# Refining a nanobody against a LAGLIDADG endonuclease

The target is a LAGLIDADG endonuclease from Glomeraceae.

Target sequence: MKSPNPQLALSPIQREILVGGLLGDLAIYRAKATHNARLYVQQGAVHKEYLNHLYSVFQNLCSSEPKWSFSLNKRNNRTYETLRFNSRSLPCFNYYREVFYPDFFRST

Starting nanobody, numbered sequentially: QVQLVESGGGLVQAGGSLRLSCTASGRTSSILSMAWFRQAPGKEREFLATVSWSSGLTYYMDSVKGRFTISRDKGKNTVYLQMDSLKPEDTAVYYCTADVYEGGRFKYWGQGTQVTVSS

Predicted structure:
Amino acid sequence: MKSPNPQLALSPIQREILVGGLLGDLAIYRAKATHNARLYVQQGAVHKEYLNHLYSVFQNLCSSEPKWSFSLNKRNNRTYETLRFNSRSLPCFNYYREVFYPDFFRST
Amino acid sequence: QVQLVESGGGLVQAGGSLRLSCTASGRTSSILSMAWFRQAPGKEREFLATVSWSSGLTYYMDSVKGRFTISRDKGKNTVYLQMDSLKPEDTAVYYCTADVYEGGRFKYWGQGTQVTVSS
């Protein structure tokens, strides 16, 4: 393995799950064009098993465990729970951000 | 709205080659990327490859990497799929799709073009 660094590269399983998710419900975030991208995952409480599975797949690329968040839906005055995690911002996500979510951050 | 029309499908012998084209019309300035999918009878639609419209960066699924090449010609609003070393397993309807600025991932689809690879 030449580039990127093997320790920073996505494993075959991580790549497969990432690409399948980017065709659907996963997001890759990059604050500025000069920063590394990161994986961001959020799911409602009813999907917590799916989120925990995703965390187990990507946890070596994360610095913290999934966190709960509580939101109020003001329209119907009900609360709902979400679970979320972020990966570290890493070069191994940049390619996937650029290919699957091209945007103006590349131009600035 | 963006309209997509595929062409180039047909019957080919195993080991042979075909080049598919997909031409976009309408609001083509909103295109962010274009991609190829295929669907064999009785199977789910399968993503194959994508190309970023502005940068030209590509991604290929392992099943076609090294045999298929996606490319684009921005001046003609056309994406291509060069398919080499074709196998009977590549028999499917091939679909072109586009991702556009309005936040839609692969929102627009062509009607598909049939590729049949005989042994």

Every structure here is predicted, and every binding verdict is computed from those models rather than measured.

## Round 1: L32T, F106L

Binder Leu32 in CDR1 grazes target Pro102, while Phe106 in CDR3 rests on target Leu23. The predicted effect on affinity is beneficial, so this becomes the reference, the design that further replacements build on.

Thr32 sits against target Pro102, Phe104 and Phe105, while Leu106 has no lasting contact. The fuller loop contact may explain the gain, though neither replacement is tested alone.

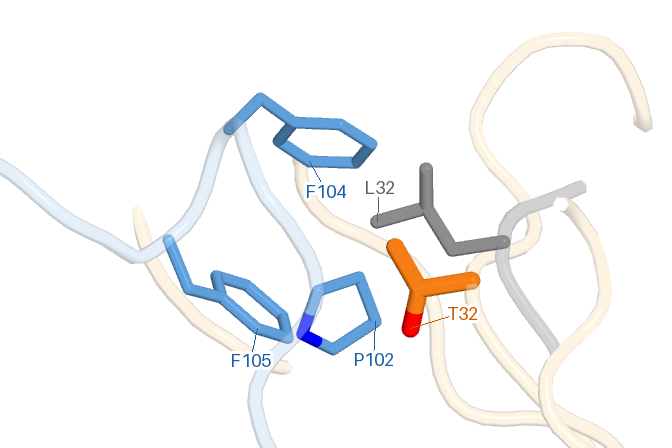
L32T, with the old side chain gray, the new one orange, and target Pro102, Phe104 and Phe105 blue. Here and below, any dashes link polar atoms that lie close in one sampled model; the discussion ignores those that don't recur across predictions.

## Round 2: Y101S, R105Y

In CDR3, Tyr101 lies against target Phe104 and Phe105. Binder Arg105 also touches Phe105 and hydrogen-bonds to the target backbone at Leu22, Gly24 and Phe100. For this variant, predicted association is strongly disfavored, and the reference stands.

No reliable pose emerges. Tyrosine cannot reproduce arginine's several hydrogen bonds, a plausible cause that this pair does not isolate.

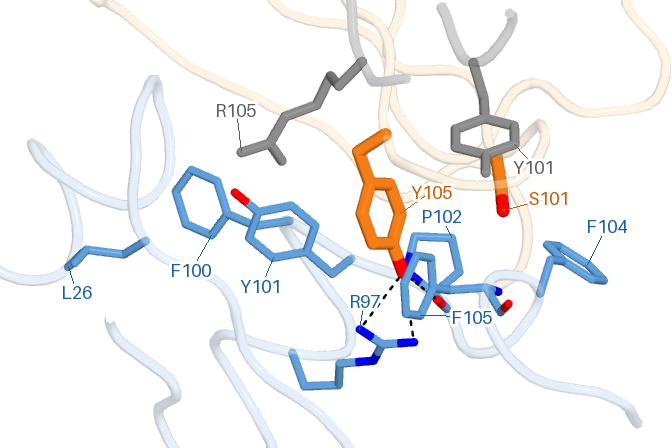
R105Y and Y101S near target Phe100, Tyr101, Phe104 and Phe105.

## Round 3: T32K, T50I, D99I

Binder Thr32 touches target Pro102, Phe104 and Phe105, Thr50 in CDR2 meets target Phe100, and Asp99 in CDR3 has no stable partner. With these replacements, the modelled complex seems more tightly bound, and all three carry forward.

Lys32 keeps only Pro102, Ile50 covers target Val99 and Phe100, and Ile99 remains unengaged. Binder Ser33 gains a hydrogen bond to the Val99 backbone. Isoleucine at 50 probably suits this greasy patch better than threonine.

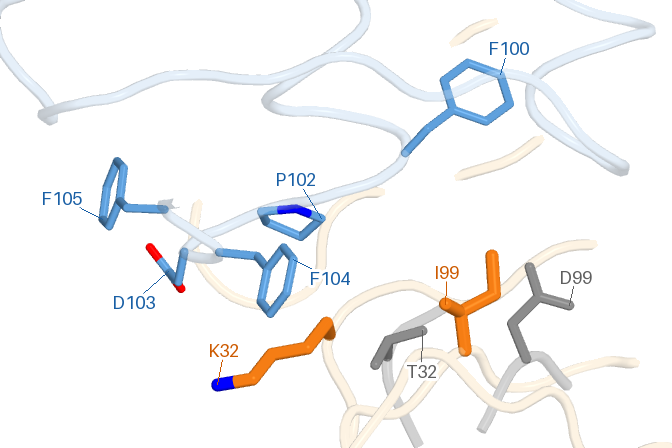
T32K and D99I beside target Phe100, Pro102 and Phe104.

## Round 4: K32L, K107Q

Binder Lys32 leans on target Pro102, and Lys107 in CDR3 hydrogen-bonds to the backbone of target Leu23. Put simply, the pair is predicted to make the binder stick less tightly, so it is discarded.

Leu32 still meets Pro102, but Gln107 only brushes Leu23. The lost hydrogen bond may be the cost.

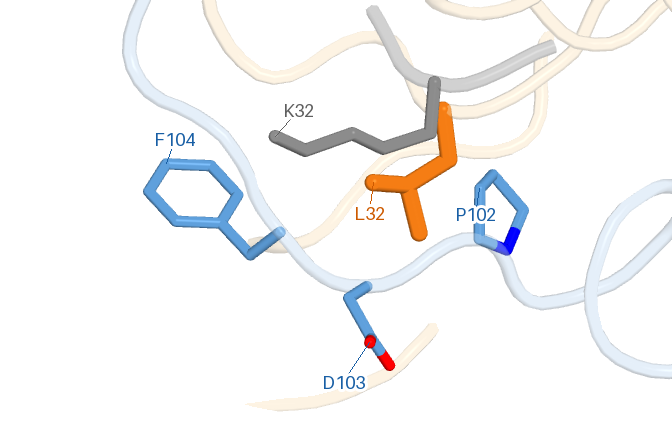
K32L beside target Pro102, Asp103 and Phe104.

## Round 5: I50M

Binder Ile50 covers target Val99 and Phe100. With methionine there, binding is expected to stay about level, and the reference is unchanged.

Met50 covers the same pair, suggesting that either flexible or branched hydrophobic chains can serve. Nearby gains, including a hydrogen bond from binder Ser52 to target Glu98, come with binder Tyr101 leaving target Phe104.

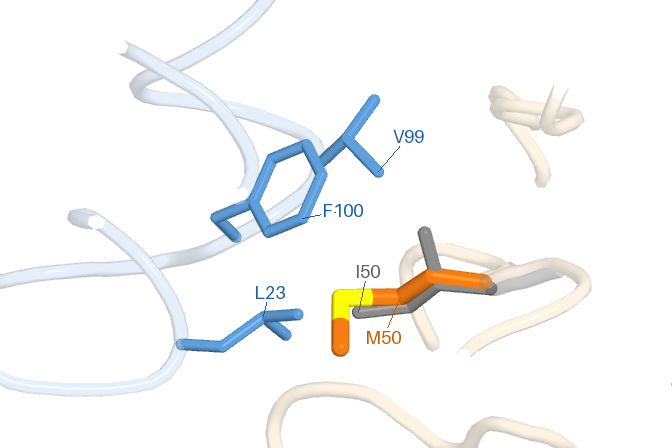
I50M with target Leu23, Val99 and Phe100.

## Round 6: Y101S

Binder Tyr101 contacts the target's own Tyr101, hydrogen-bonding to its backbone, and touches target Phe104. The variant is a keeper, predicted to bind better, and becomes the reference.

Ser101 makes no lasting contact, but binder Lys32 reaches Phe104, and binder Ser33 adds packing and a backbone hydrogen bond with target Phe100. Removing the ring may let CDR1 settle closer. This also casts suspicion on R105Y in round 2.

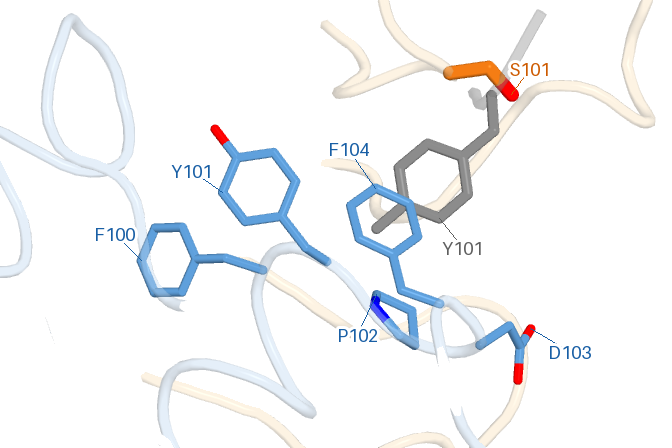
Y101S alongside target residues Phe100 through Phe104.

## Round 7: Y59F

Tyr59 in CDR2 lies against target Arg15, Val19 and Tyr96. The computed effect on affinity is detrimental, so tyrosine stays.

Phe59 keeps those neighbors and adds target Tyr95, so lost packing is no explanation. The position may prefer a polar group near Arg15.

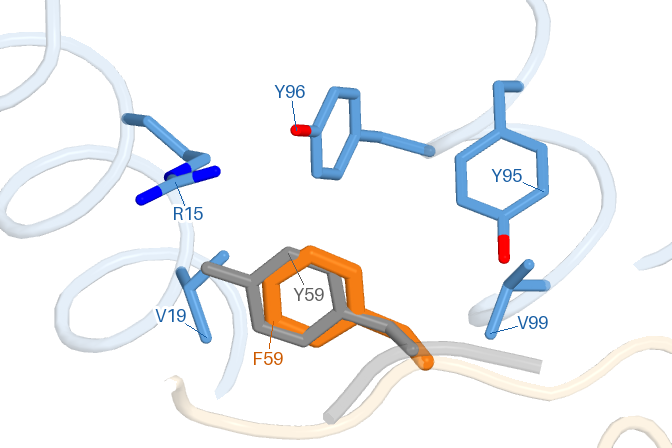
Y59F among target Arg15, Val19, Tyr95 and Tyr96.

## Round 8: I50F, T58Y

In CDR2, Ile50 sits on target Val99 and Phe100, and Thr58 makes a backbone hydrogen bond to target Tyr95. For the binder carrying both replacements, predicted association is heavily disfavored relative to the reference, which stands.

The variant cannot be placed reliably. A rigid ring at 50 may crowd the patch, although Tyr58 could contribute.

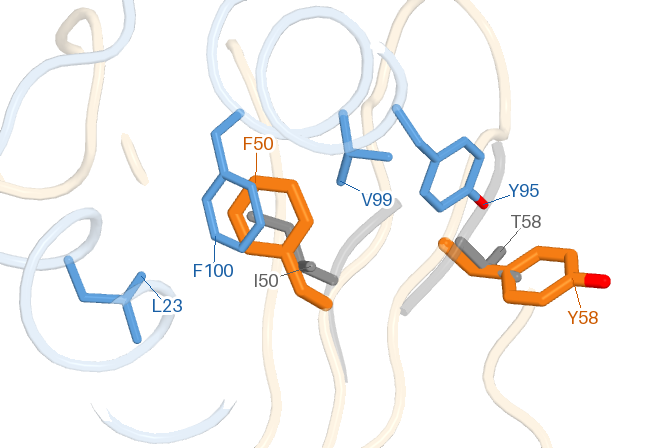
I50F and T58Y with target Leu23, Tyr95, Val99 and Phe100.

## Round 9: V51I, S52D, Y59N

In CDR2, Val51 skims target Val99, while Ser52 contacts it and hydrogen-bonds to the backbone of target Glu98. Binder Tyr59 meets target Arg15, Val19 and Tyr96. With these replacements, the modelled complex seems far more loosely bound, and none is kept.

There is no trustworthy pose to inspect. Repulsion between Asp52 and Glu98 is one possibility.

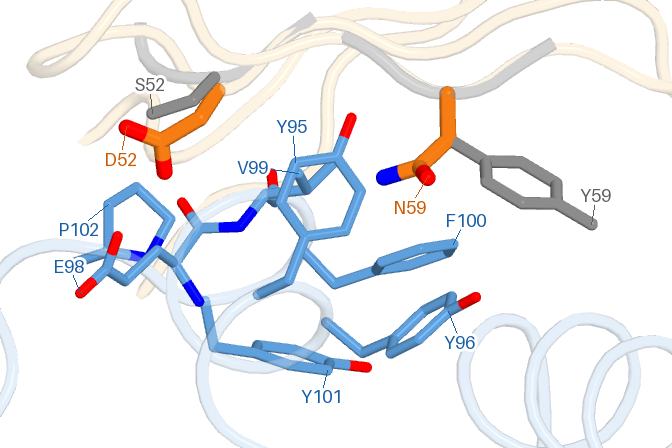
Y59N and S52D laid onto the earlier pose, near target Tyr95, Tyr96, Glu98 and Val99.

## Round 10: S52D, R105Q

Binder Ser52 engages target Glu98 and Val99, while binder Arg105 now only grazes target Leu23 and Gly24. In short, the binder is predicted to stick much less tightly, and the reference holds.

Again the pose is uncertain. S52D is shared with round 9, which hints at trouble with an acid beside Glu98, but losing arginine may also matter.

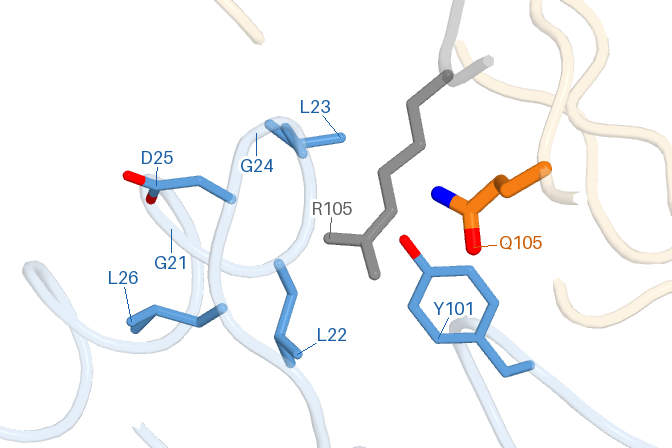
R105Q laid onto the earlier pose, near target Leu22, Leu23 and Gly24.

## Round 11: S33N, T58Y, R105H

Ser33 in CDR1 hydrogen-bonds to the target backbone at Val99 and Phe100. Binder Thr58 bonds to target Tyr95, and binder Arg105 skims target Leu23 and Gly24. Binding is expected to decrease relative to the reference, so the variant is set aside.

Asn33 retains only the Val99 bond, Tyr58 preserves its backbone bond, and His105 brushes Gly24. Binder Ile50, Ile99 and Leu106 each lose a packing partner, perhaps because the larger residue at 33 holds the surfaces apart.

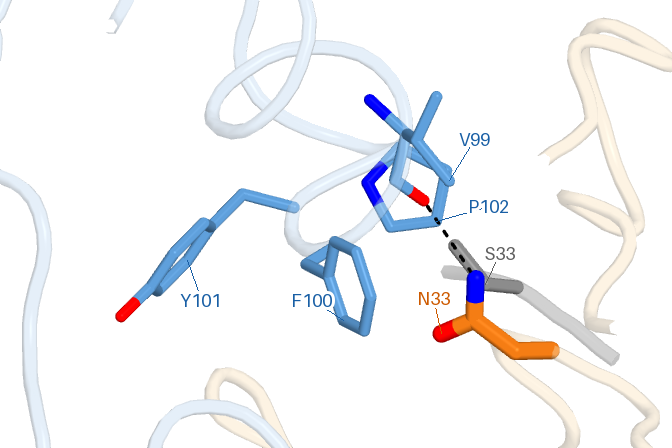
S33N beside target Val99, Phe100, Tyr101 and Pro102.

## Round 12: S52Y, E102V

Binder Ser52 sits at target Glu98 and Val99, and Glu102 in CDR3 lightly touches target Phe104. This variant is one to drop, as it is predicted to bind worse.

The pose changes, placing Tyr52 on target Glu16, Ile17 and Gly20 and leaving Val102 without a stable partner. Tyrosine may be too large for serine's original niche.

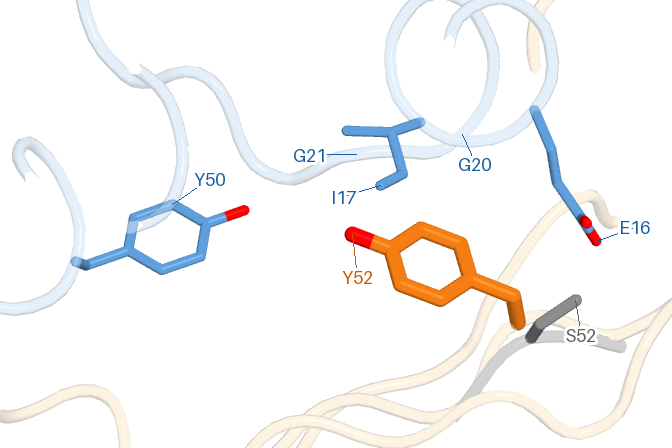
S52Y near target Glu16, Ile17 and Gly20, with the old binder laid onto the new pose.

## Round 13: I50T

Binder Ile50, resting on target Val99 and Phe100, reverts to its starting identity. The predicted effect on affinity is severely detrimental, so isoleucine stays.

No dependable pose remains. This single replacement suggests that the reference now relies on hydrophobic coverage here, although the earliest designs docked with threonine.

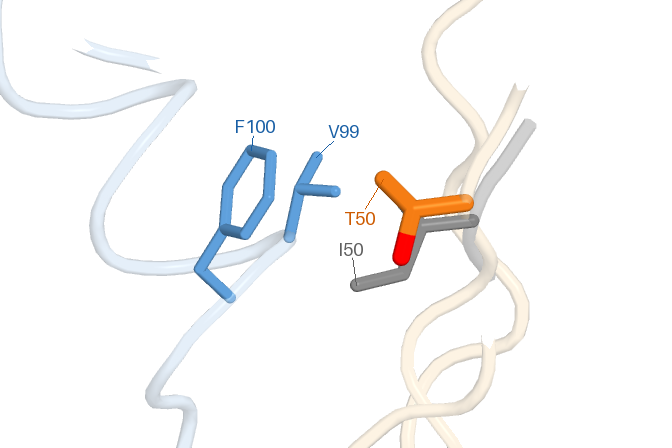
I50T with target Val99 and Phe100.

## Round 14: K32V, S54Y, I99L

Binder Lys32 touches target Pro102 and Phe104, Ser54 in CDR2 hydrogen-bonds to target Asp103, and binder Ile99 now meets target Phe100 and Tyr101. For this variant, computed association is disfavored, and the reference stays.

Val32 contacts target Tyr101 and Pro102, Tyr54 merely grazes target Arg106, and Leu99 keeps only Tyr101. The lost hydrogen bond and thinner packing may outweigh a bond regained between binder Lys107 and the target Leu23 backbone.

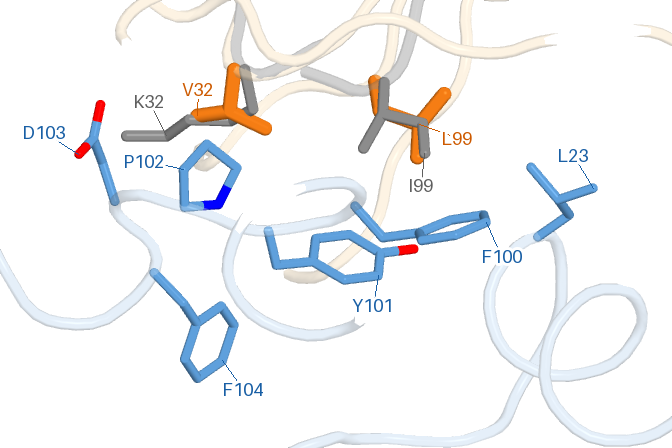
K32V and I99L near target Phe100, Tyr101, Pro102 and Phe104.

## Round 15: S55K, Y59Q

In CDR2, Ser55 just reaches target Glu98, and Tyr59 rests on target Arg15, Val19 and Tyr96. With both replacements, the predicted complex seems more tightly bound and becomes the reference.

Lys55 forms a salt bridge with Glu98. Gln59 hydrogen-bonds to Arg15 and fits against target Val19, Tyr95, Tyr96, Val99 and Phe100. The pose shifts, bringing framework Phe47 onto target Gly20 and Phe100, while binder Ser52 loses its hydrogen bond. Better polar pairing and the reseating may both help.

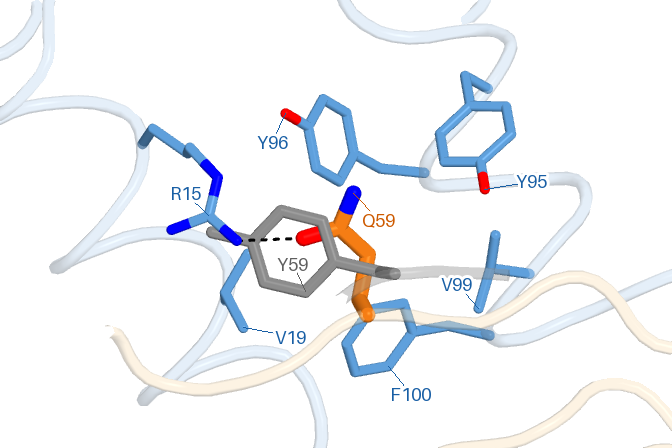
Y59Q among target Arg15, Val19, Tyr96 and Phe100.

## Round 16: S33A, E102Q, G104D

Binder Ser33 bonds to the target Val99 backbone. In CDR3, Glu102 forms a salt bridge with target Arg97, and Gly104 skims target Tyr101. Put simply, the trio is predicted to make the binder stick more tightly, and it carries forward.

Ala33 meets target Pro102, and Asp104 has no lasting contact. Gln102 hydrogen-bonds to Arg97 and the target Arg106 backbone while touching target Tyr101 and Phe104. Binder Arg105 regains bonds to the target backbone at Leu22 and Phe100. This wider network plausibly more than repays the lost salt bridge.

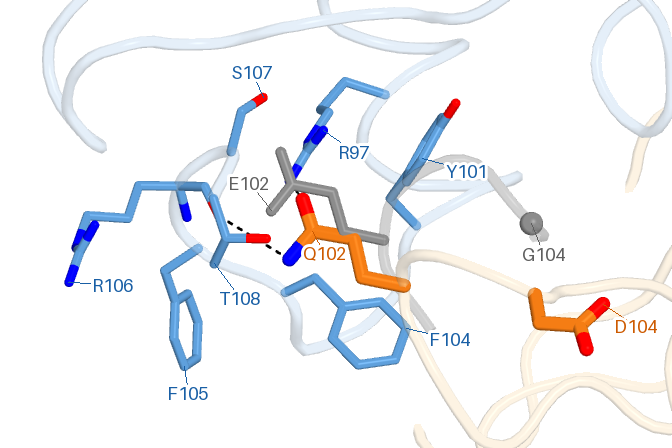
E102Q and G104D near target Arg97, Tyr101, Phe104 and Arg106.

## Round 17: T58S, R105K

Binder Thr58 bonds through its backbone to target Tyr95. Binder Arg105 hydrogen-bonds to target Tyr101 and the Leu22 and Phe100 backbones, and lies against target Leu23. Binding is expected to decrease sharply relative to the reference, so neither replacement is kept.

Ser58 retains its bond, Lys105 trades Phe100 for target Leu26, and binder Gln102 loses its bond to target Arg106. Arginine's geometry may matter, but these modest changes do not fully explain so large a drop.

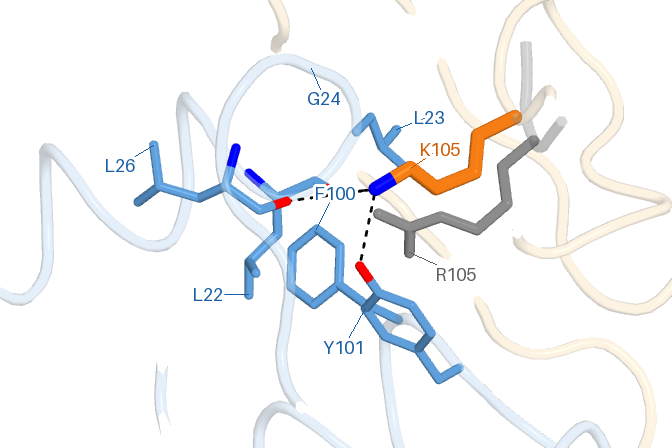
R105K with target Leu22, Leu26, Phe100 and Tyr101.

## The resulting design and what the target wants

The round 16 design is the best overall, with far better predicted binding than the start.

Final sequence: QVQLVESGGGLVQAGGSLRLSCTASGRTSSIKAMAWFRQAPGKEREFLAIVSWSKGLTQYMDSVKGRFTISRDKGKNTVYLQMDSLKPEDTAVYYCTAIVSQGDRLKYWGQGTQVTVSS

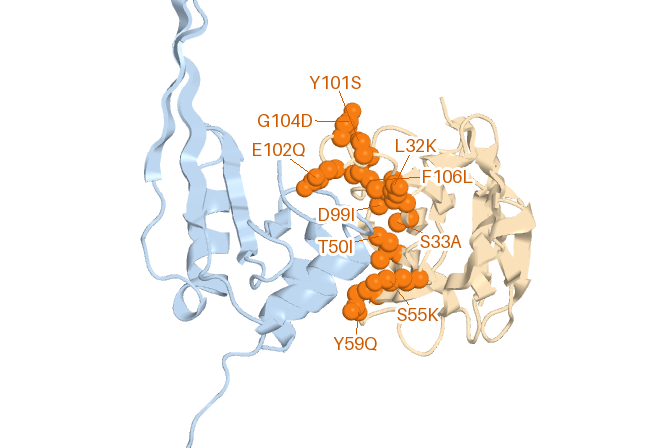
The whole final complex, with the target pale blue, the binder pale orange, and side chains that differ from the start as orange spheres.

The predictions favor hydrophobic cover over target Val19, Leu23 and Phe100, supplied by framework Phe37, Phe47 and Met61 together with binder Ile50, Ile99 and Leu106. Position 50 does about equally well with isoleucine or methionine.

Around that core, they favor hydrogen-bonding side chains on the binder: Gln59, Gln102 and Arg105, although each is only changed alongside other positions. Small residues suit binder positions 33, 52 and 101, and position 58 holds target Tyr95 through its backbone.

The clearest things to avoid in the binder are threonine at 50 and phenylalanine at 59. Combined replacements also argue, less directly, against a ring at 50, an acidic or bulky residue at 52, and giving up Arg105, even for lysine.